Reshaping a nanobody against a LuxR family regulator

The target is a LuxR family transcriptional regulator from Filimonas, possibly a single domain of it.

Target sequence: MEKALRKQLIEEAKNKKSVMGVLSLKNTLTGKQYIEGSLNTDALVNRIRFSLKNGLLKNEALQKDWQELGESCFVFEVVHIVKRDEKLYTNYSKEIQKATTAVIAQQIISNGLLYNEL

Starting nanobody binder, numbered sequentially along the chain: QVQLQESGGGLVQAGGSLRLSCTYSGQTSSINAMGWFRQAPGKERETVATINFLDGSTQYADAVKGRFTISRDNAKDTVYLEMNSLKPEDTAVYYCASGNLLSRSSDKINWGQGTQVTVSS

Computed backbone of the complex, before any changes:
């Protein structure tokens, strides 16, 4: 029974689908956003949050605002989903890169504020 | 520069209401959003509500949704926080803050000096 349960729990973890796509971390006071694509947006959220909480994020402007305004001022949101195509091998890293570039371009066109450099 | 002045704090019984005001002055054409923050003793500062000056959208902390309303009166250069159904947990110093549109590399946040809200049980 314990072996069968453990096997089932491992299978459920393996079958848990992560959302691929483009993540936004938005400063709700300023509207300023940090945009990043990922094959696993849940993991990306955890990594960014861990870095910010420990003062380790390389984006200095975002790190500074997080420390001044506090975590509750910021919202993580998946703003674009890249769907998995089971019929064909797809280079999802390329698809995510294209989606990320498109999201950033749309923000620039609409004069959106970005933490992203370049 | 932007100057912010809060008012309207005080002592109120649980279930009561208060309205906070934040008057902004100076180089106010660069303000893109304003918000209310609060800090209770021994706790980290937390966001209460924000209002975007460009599209009017608002954001609220879960703890205050349905009880608090942020609003703006452009004619008076004032942002309000209507606080209803107040709870002792709402006791804190309340700060207004403004965000600036003018620089991608500059995240100057302007803070008021704060106003005390005390909710007695």
């Amino acid at each position: 029974m314990e072996k069968a349960l453990r096997k089932q729990l491992i299978e459920e973890a393996k079958n848990k689908k992560s959302v691929m796509g483009v993540l936004s971390l938005k400063n709700t006071l300023t509207g300023k956003q940090y945009i990043e694509g990922s094959l696993n947006t849940d993991a990306l959220v955890n990594r960014i949050r861990f870095s910010l909480k420990n003062g380790l994020l390389k984006n200095e402007a975002l790190q500074k605002d997080w420390q001044e305004l506090g975590e509750s001022c910021f919202v993580f949101e998946v703003v674009h989903i890249v769907k998995r195509d089971e019929k064909l091998y797809t280079n999802y890293s390329k698809e995510i890169q294209k989606a990320t570039t498109a999201v950033i371009a749309q923000q620039i066109i609409s004069n959106g504020l970005l933490y992203n450099e370049l | 520069q932007v100057q912010l002045q809060e008012s309207g704090g005080g002592l109120v019984q649980a279930g009561g209401s208060l309205r906070l005001s934040c008057t902004y002055s100076g180089q106010t054409s660069s303000i893109n959003a304003m918000g209310w923050f609060r800090q209770a003793p021994g706790k980290e500062r937390e966001t209460v509500a924000t209002i975007n000056f460009l599209d009017g959208s608002t954001q609220y902390a879960d703890a205050v949704k349905g009880r608090f309303t942020i609003s703006r009166d452009n004619a008076k250069d004032t942002v309000y926080l209507e606080m209803n159904s107040l709870k002792p947990e709402d006791t804190a110093v309340y700060y207004c803050a403004s965000g600036n549109l003018l620089s991608r590399s500059s995240d100057k946040i302007n803070w008021g000096q704060g106003t005390q809200v005390t909710v007695s049980s």

Every structure and binding outcome here is a computed prediction, not a measurement.

The starting binder is our first template, the design each mutant is built on and compared with. Its G35, in CDR1, grazes target L29, while D107, in CDR3, forms a salt bridge with target K32 but also lies against the like-charged D65. Could G35K+D107E boost affinity? No, predicted binding falls sharply. The mutant has no dependable modelled complex, so we cannot say which replacement is responsible.

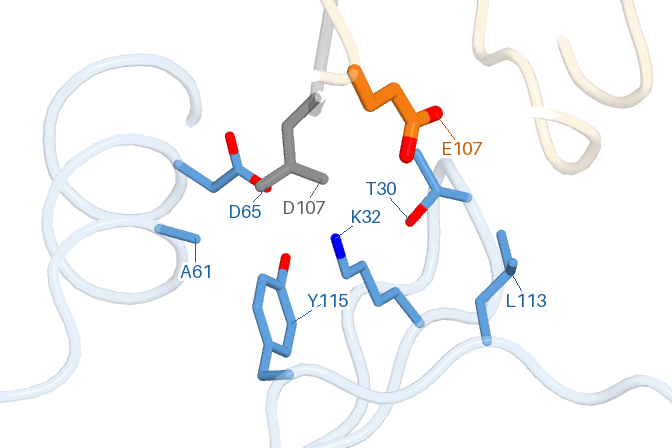
D107E, with the old side chain in gray, the new one in orange, and target residues including K32, D65 and L113 in blue. Only one of the repeated predictions is pictured each time, with dashes for its possible hydrogen bonds; the description keeps to bonds found in a majority of the models.

Stay with binder D107, between target K32 and D65. What verdict describes the predicted consequence of D107V? Improvement, and this mutant becomes the template. The valine rests against target T30 and L113, although binder T47 loses a hydrogen bond to target S72 and binder I109 loses contact with target E68. Nonpolar contact and relief from charge repulsion probably outweigh the lost salt bridge.

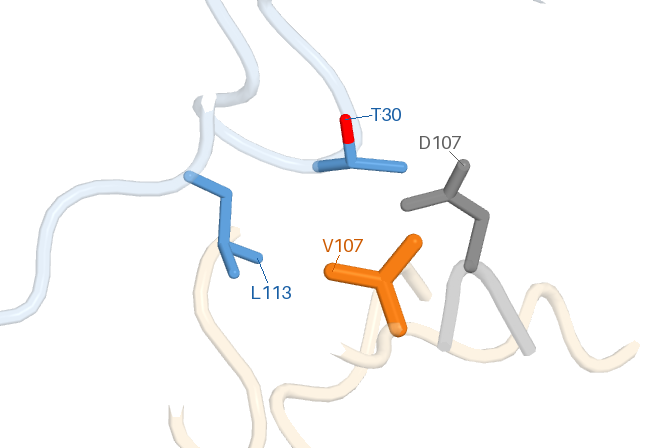
D107V, shown as an overlay beside target T30 and L113.

Binder A97, at the base of CDR3, only brushes target L29. Does A97S enhance binding? No, predicted binding is essentially unaltered, and alanine stays. Serine makes the same faint contact, so its hydroxyl seems to add little.

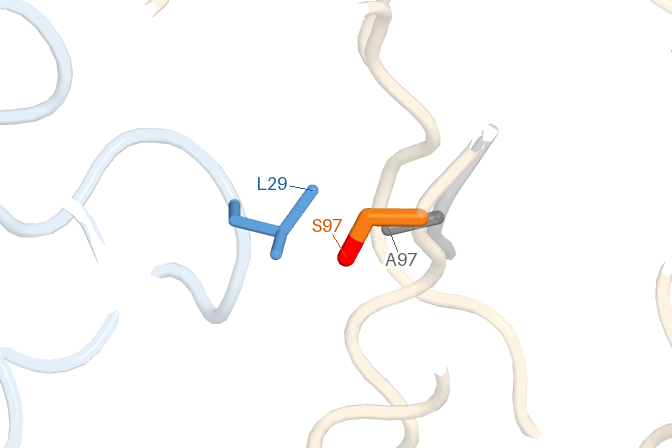
A97S beside target L29.

In CDR1, binder A33 sits against target L29. Would you class A33G as affinity-enhancing, affinity-reducing or affinity-neutral? Strongly affinity-enhancing in the prediction, so G33 joins V107 in the template. Glycine itself hardly reaches L29, but binder T50 now packs against that leucine, binder T47 regains its hydrogen bond to target S72, and binder I109 returns to target E68. Removing a methyl group may let the whole face settle closer.

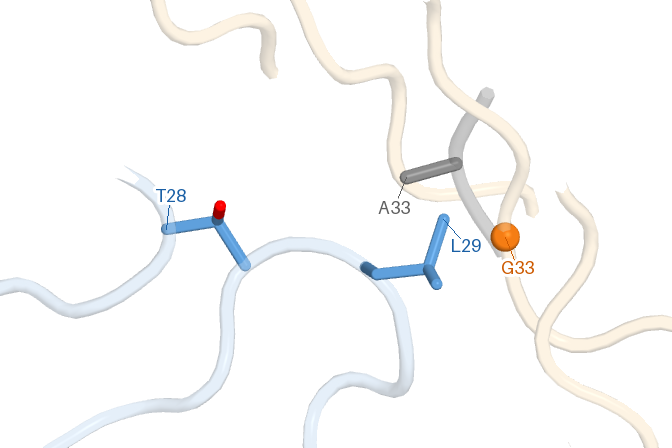
A33G beside target T28 and L29.

Binder D55, in CDR2, has no lasting contact with the target, and G99, in CDR3, skims target L29 and T30. Is binding up, down or flat after D55A+G99W? Far down, by prediction, with no trustworthy docked arrangement. Tryptophan may be too large for the space over the target's loop, but the paired replacements leave the cause open.

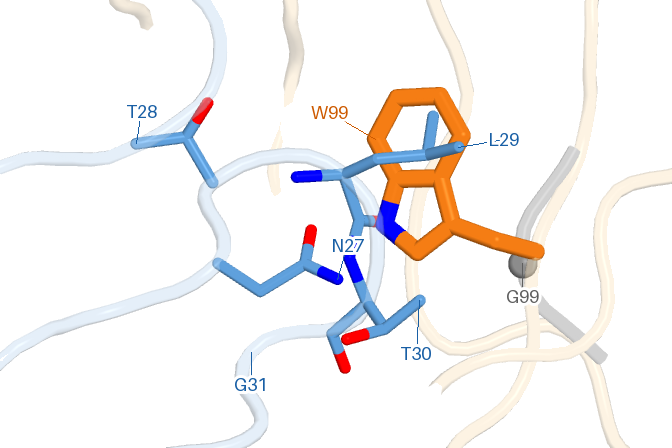
G99W overlaid on the template's pose, with target N27 through G31.

Return to binder A97, still at the edge of target L29, but now in a template carrying G33. If we introduce A97S here, does binding go down? No, it is predicted to hold about steady, and the template is unchanged. Serine now packs against L29 while binder F37 loses that contact, so the two effects may cancel.

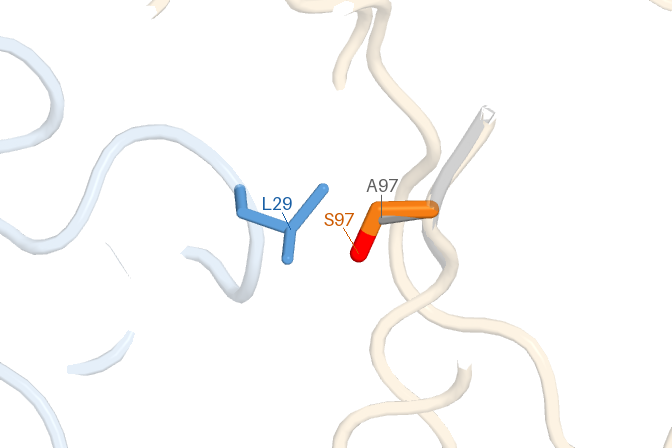
A97S and target L29.

Binder S106, in CDR3, makes no consistent contact with the target. Could S106N strengthen binding? No, it is expected to stay level, and the replacement is set aside. Asparagine finds no steady partner either, which fits a side chain lying outside the interface.

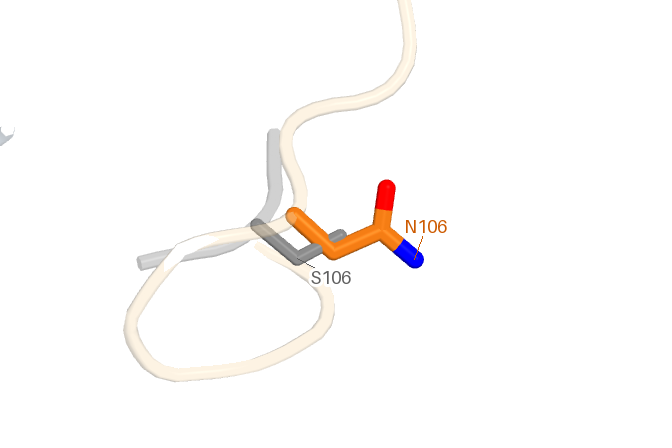
S106N, with no target residue near enough to draw.

Binder G35 lightly touches target L29, while T50, in CDR2, hydrogen-bonds to target T28 and lies against both T28 and L29. What follows from G35L+T50E? Decline, and a steep one in the prediction. No reliable complex emerges. Crowding around L29 or burial of a charge could explain it, though this mutant cannot separate the two replacements.

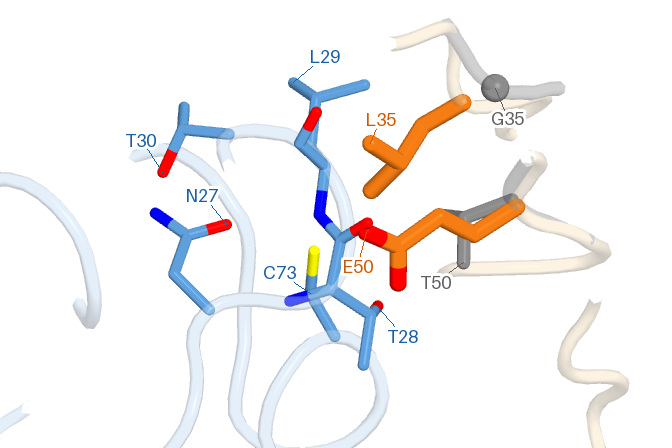
G35L+T50E overlaid on the template's pose, near target T28, L29 and C73.

Now take binder T50 alone, with its hydrogen bond to target T28 and its packing against T28 and L29. Does T50S enhance binding? No, it reduces predicted binding. Serine offers a hydrogen bond to the backbone of T28, but the packing is gone. Threonine's methyl group apparently matters here, since a hydroxyl alone does not match it.

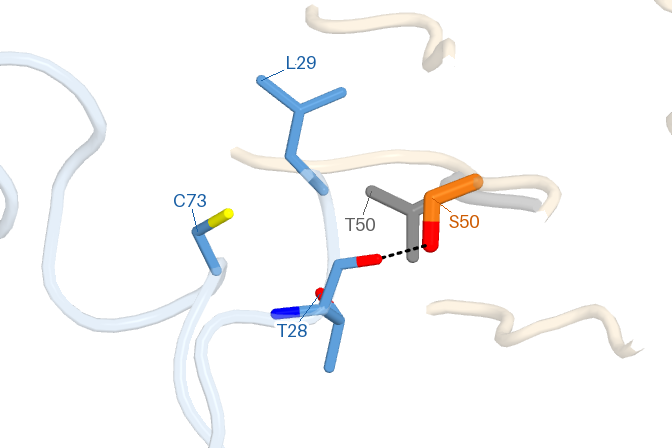
T50S among target T28, L29 and C73.

In the current template, binder N32 of CDR1 makes only glancing contact with target L29, T30 and L113. Is N32Y affinity-enhancing, affinity-reducing or affinity-neutral? Affinity-reducing, as modelled. Tyrosine leans on L113, and binder T47 gains a hydrogen bond to the backbone of target S72, but binder F37 comes away from target L29. The large ring may shift the binder at a cost the new contacts do not repay.

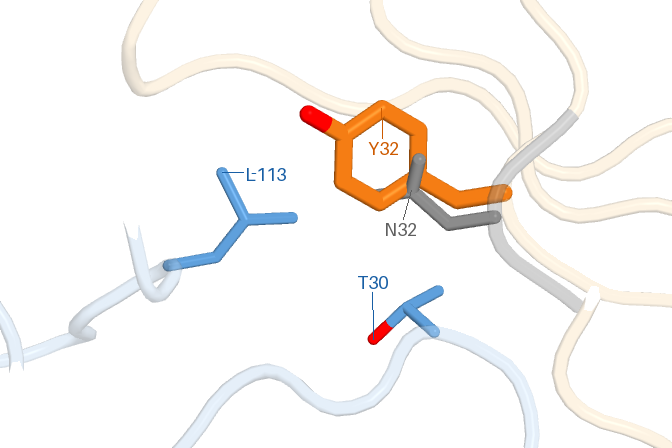
N32Y beside target T30 and L113.

Binder G33 lies just within reach of target L29. Up, down or flat: where does binding go after G33D? Sharply down in the prediction, with no convincing placement on the target. Aspartate would bring both bulk and charge next to a leucine, at a spot where even alanine fares worse than glycine.

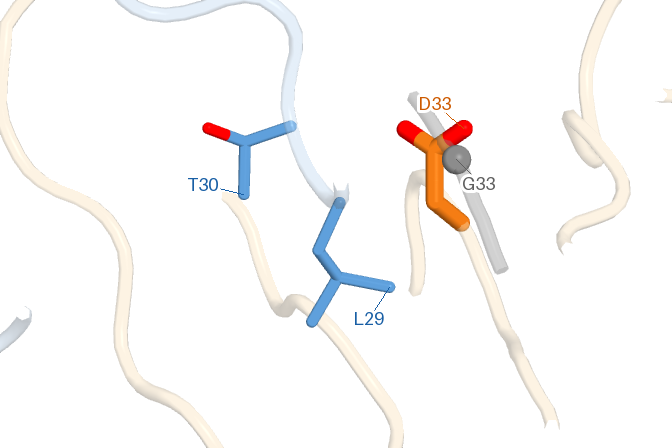
G33D near target L29 and T30.

Consider an uncharged aromatic in place of that same binder glycine beside target L29. If we introduce G33Y, does binding go down? Yes, predicted binding drops steeply, and again no dependable complex forms. Alanine, aspartate and tyrosine differ widely in chemistry yet all trail glycine, so lack of room is the simplest inference.

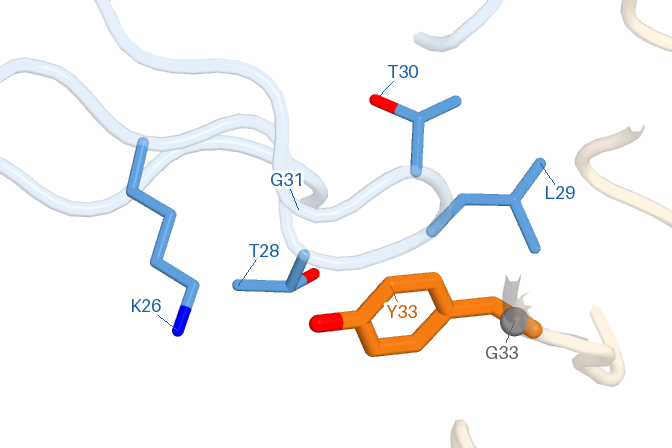
G33Y with target K26 and T28 through G31.

Back to binder T50, hydrogen-bonded to target T28 and nestled against T28 and L29. Could T50R boost affinity? No, the computed loss is large. Arginine still packs against both residues and bonds to the backbone of T28, and binder T47 gains a hydrogen bond to the backbone of target S72. However, the new positive charge sits near target K26. Repulsion, perhaps with the strain of fitting a long side chain, probably outweighs those contacts.

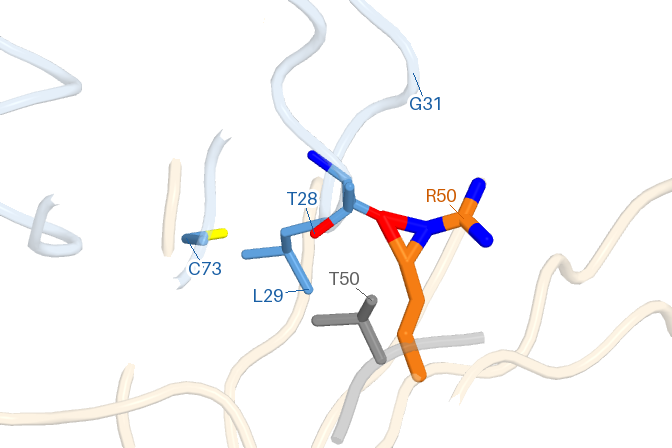
T50R among target T28, L29, G31 and C73.

Binder S105, in CDR3, hydrogen-bonds through its backbone to target K32. What verdict sums up the effect of S105D? None, or nearly none, by prediction, so serine stays. The bond survives, as a backbone bond can when the side chain changes, but aspartate forms no salt bridge with the lysine. Binder T50 also slips off target L29, at no evident cost.

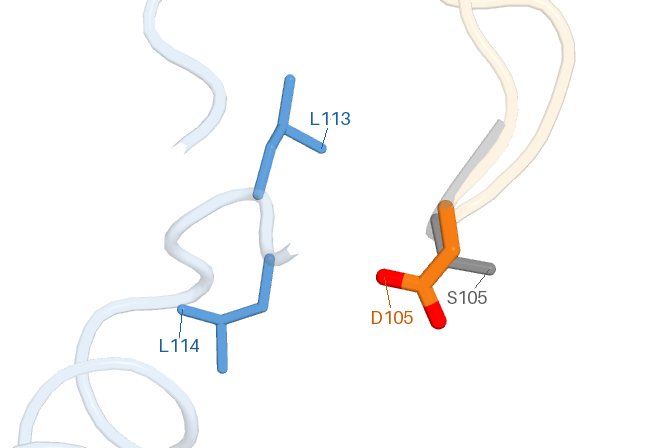
S105D beside target L113 and L114.

Earlier in the same loop, binder G99 makes light contact with target L29 and T30. Does G99R enhance binding? No, it greatly reduces predicted binding, and glycine stays. The mutant cannot be placed reliably on the target, so there are no new contacts to examine. A long, charged side chain probably does not fit so close to the target's loop, and a shortage of space would also agree with the result for D55A+G99W.

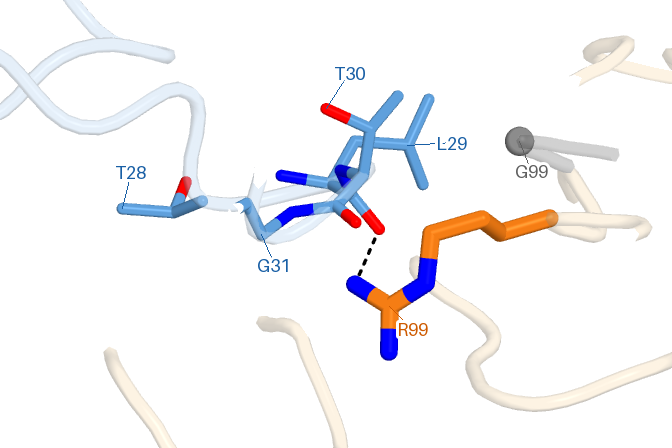
G99R with target T28 through G31.

Also in CDR3, binder L101 rests against target L113. How would you class L101G: affinity-enhancing, affinity-reducing or affinity-neutral? About affinity-neutral, as modelled, and the template keeps leucine. Glycine has no steady contact with the target, and binder T50 loses its packing with target L29. The contact between L101 and L113 therefore seems dispensable.

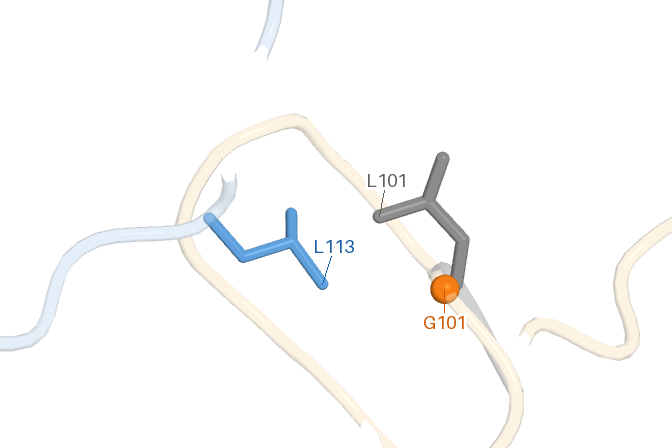
L101G beside target L113.

Binder N32 only skims target L29, T30 and L113, and binder S106 has no regular partner. Is binding up, down or flat after N32T+S106N? Up in the prediction, and both replacements enter the template. Binder T32 hydrogen-bonds to the backbone of target T30 and packs against L113, while binder N106 still has no steady contact. Elsewhere, binder A97 meets target L29, binder V107 meets target K32, and binder S105 bonds to the backbone of target L114, although binder L101 leaves target L113. Because S106N alone is predicted to be neutral, N32T is the likelier contributor, but it is never tested alone and the two may act together.

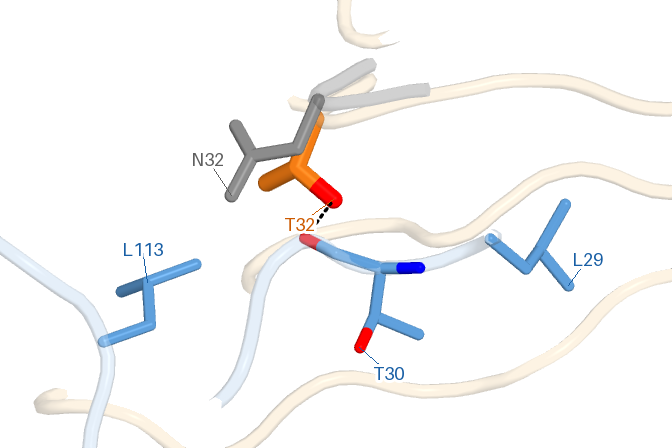
N32T with target L29, T30 and L113.

The best design overall is this mutant, which carries N32T+A33G+S106N+D107V. Its interface is modelled with confidence, and its predicted binding is far better than that of the starting nanobody.

Final sequence: QVQLQESGGGLVQAGGSLRLSCTYSGQTSSITGMGWFRQAPGKERETVATINFLDGSTQYADAVKGRFTISRDNAKDTVYLEMNSLKPEDTAVYYCASGNLLSRSNVKINWGQGTQVTVSS

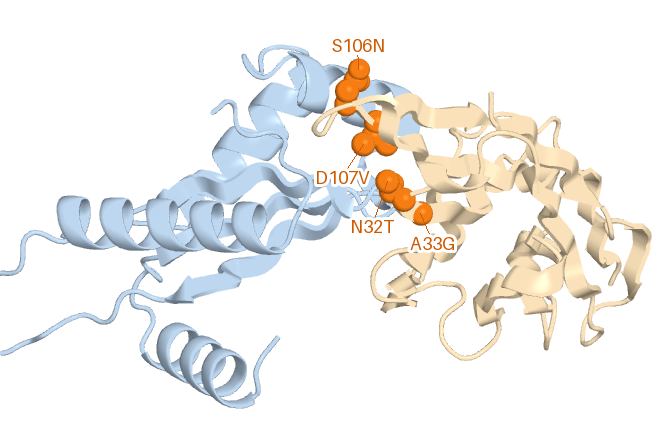
The whole final complex, with the target in pale blue, the binder in pale orange, and side chains that differ from the start as orange spheres.

So what does this target want from a binder? The predictions favor a close, largely nonpolar fit around its T28, L29 and T30 loop. Binder F37, T50, A97 and I109 surround target L29, and binder F37, I109 and W111 cover target L69 on a helix. Binder Q59 lies against target T28 and V75. The framework adds hydrogen bonds, from binder T47 to target S72 and the backbone of C73, and from binder R45 and W111 to target E68, though no mutant tests these framework positions.

Among the binder positions that are varied, the predictions favor glycine at 33, apparently for the room it leaves, and threonine at 50, which both packs and hydrogen-bonds. They prefer nonpolar valine to aspartate at 107, and probably a compact hydrogen-bonding threonine at 32. Positions 97, 101, 105 and 106 tolerate the replacements tried. The predictions argue against a bulky ring at 32, a positive charge at 50 near target K26, and large or charged side chains in place of the binder glycines facing target L29. That warning rests on single replacements at 33 and 99, and only on paired ones at 35.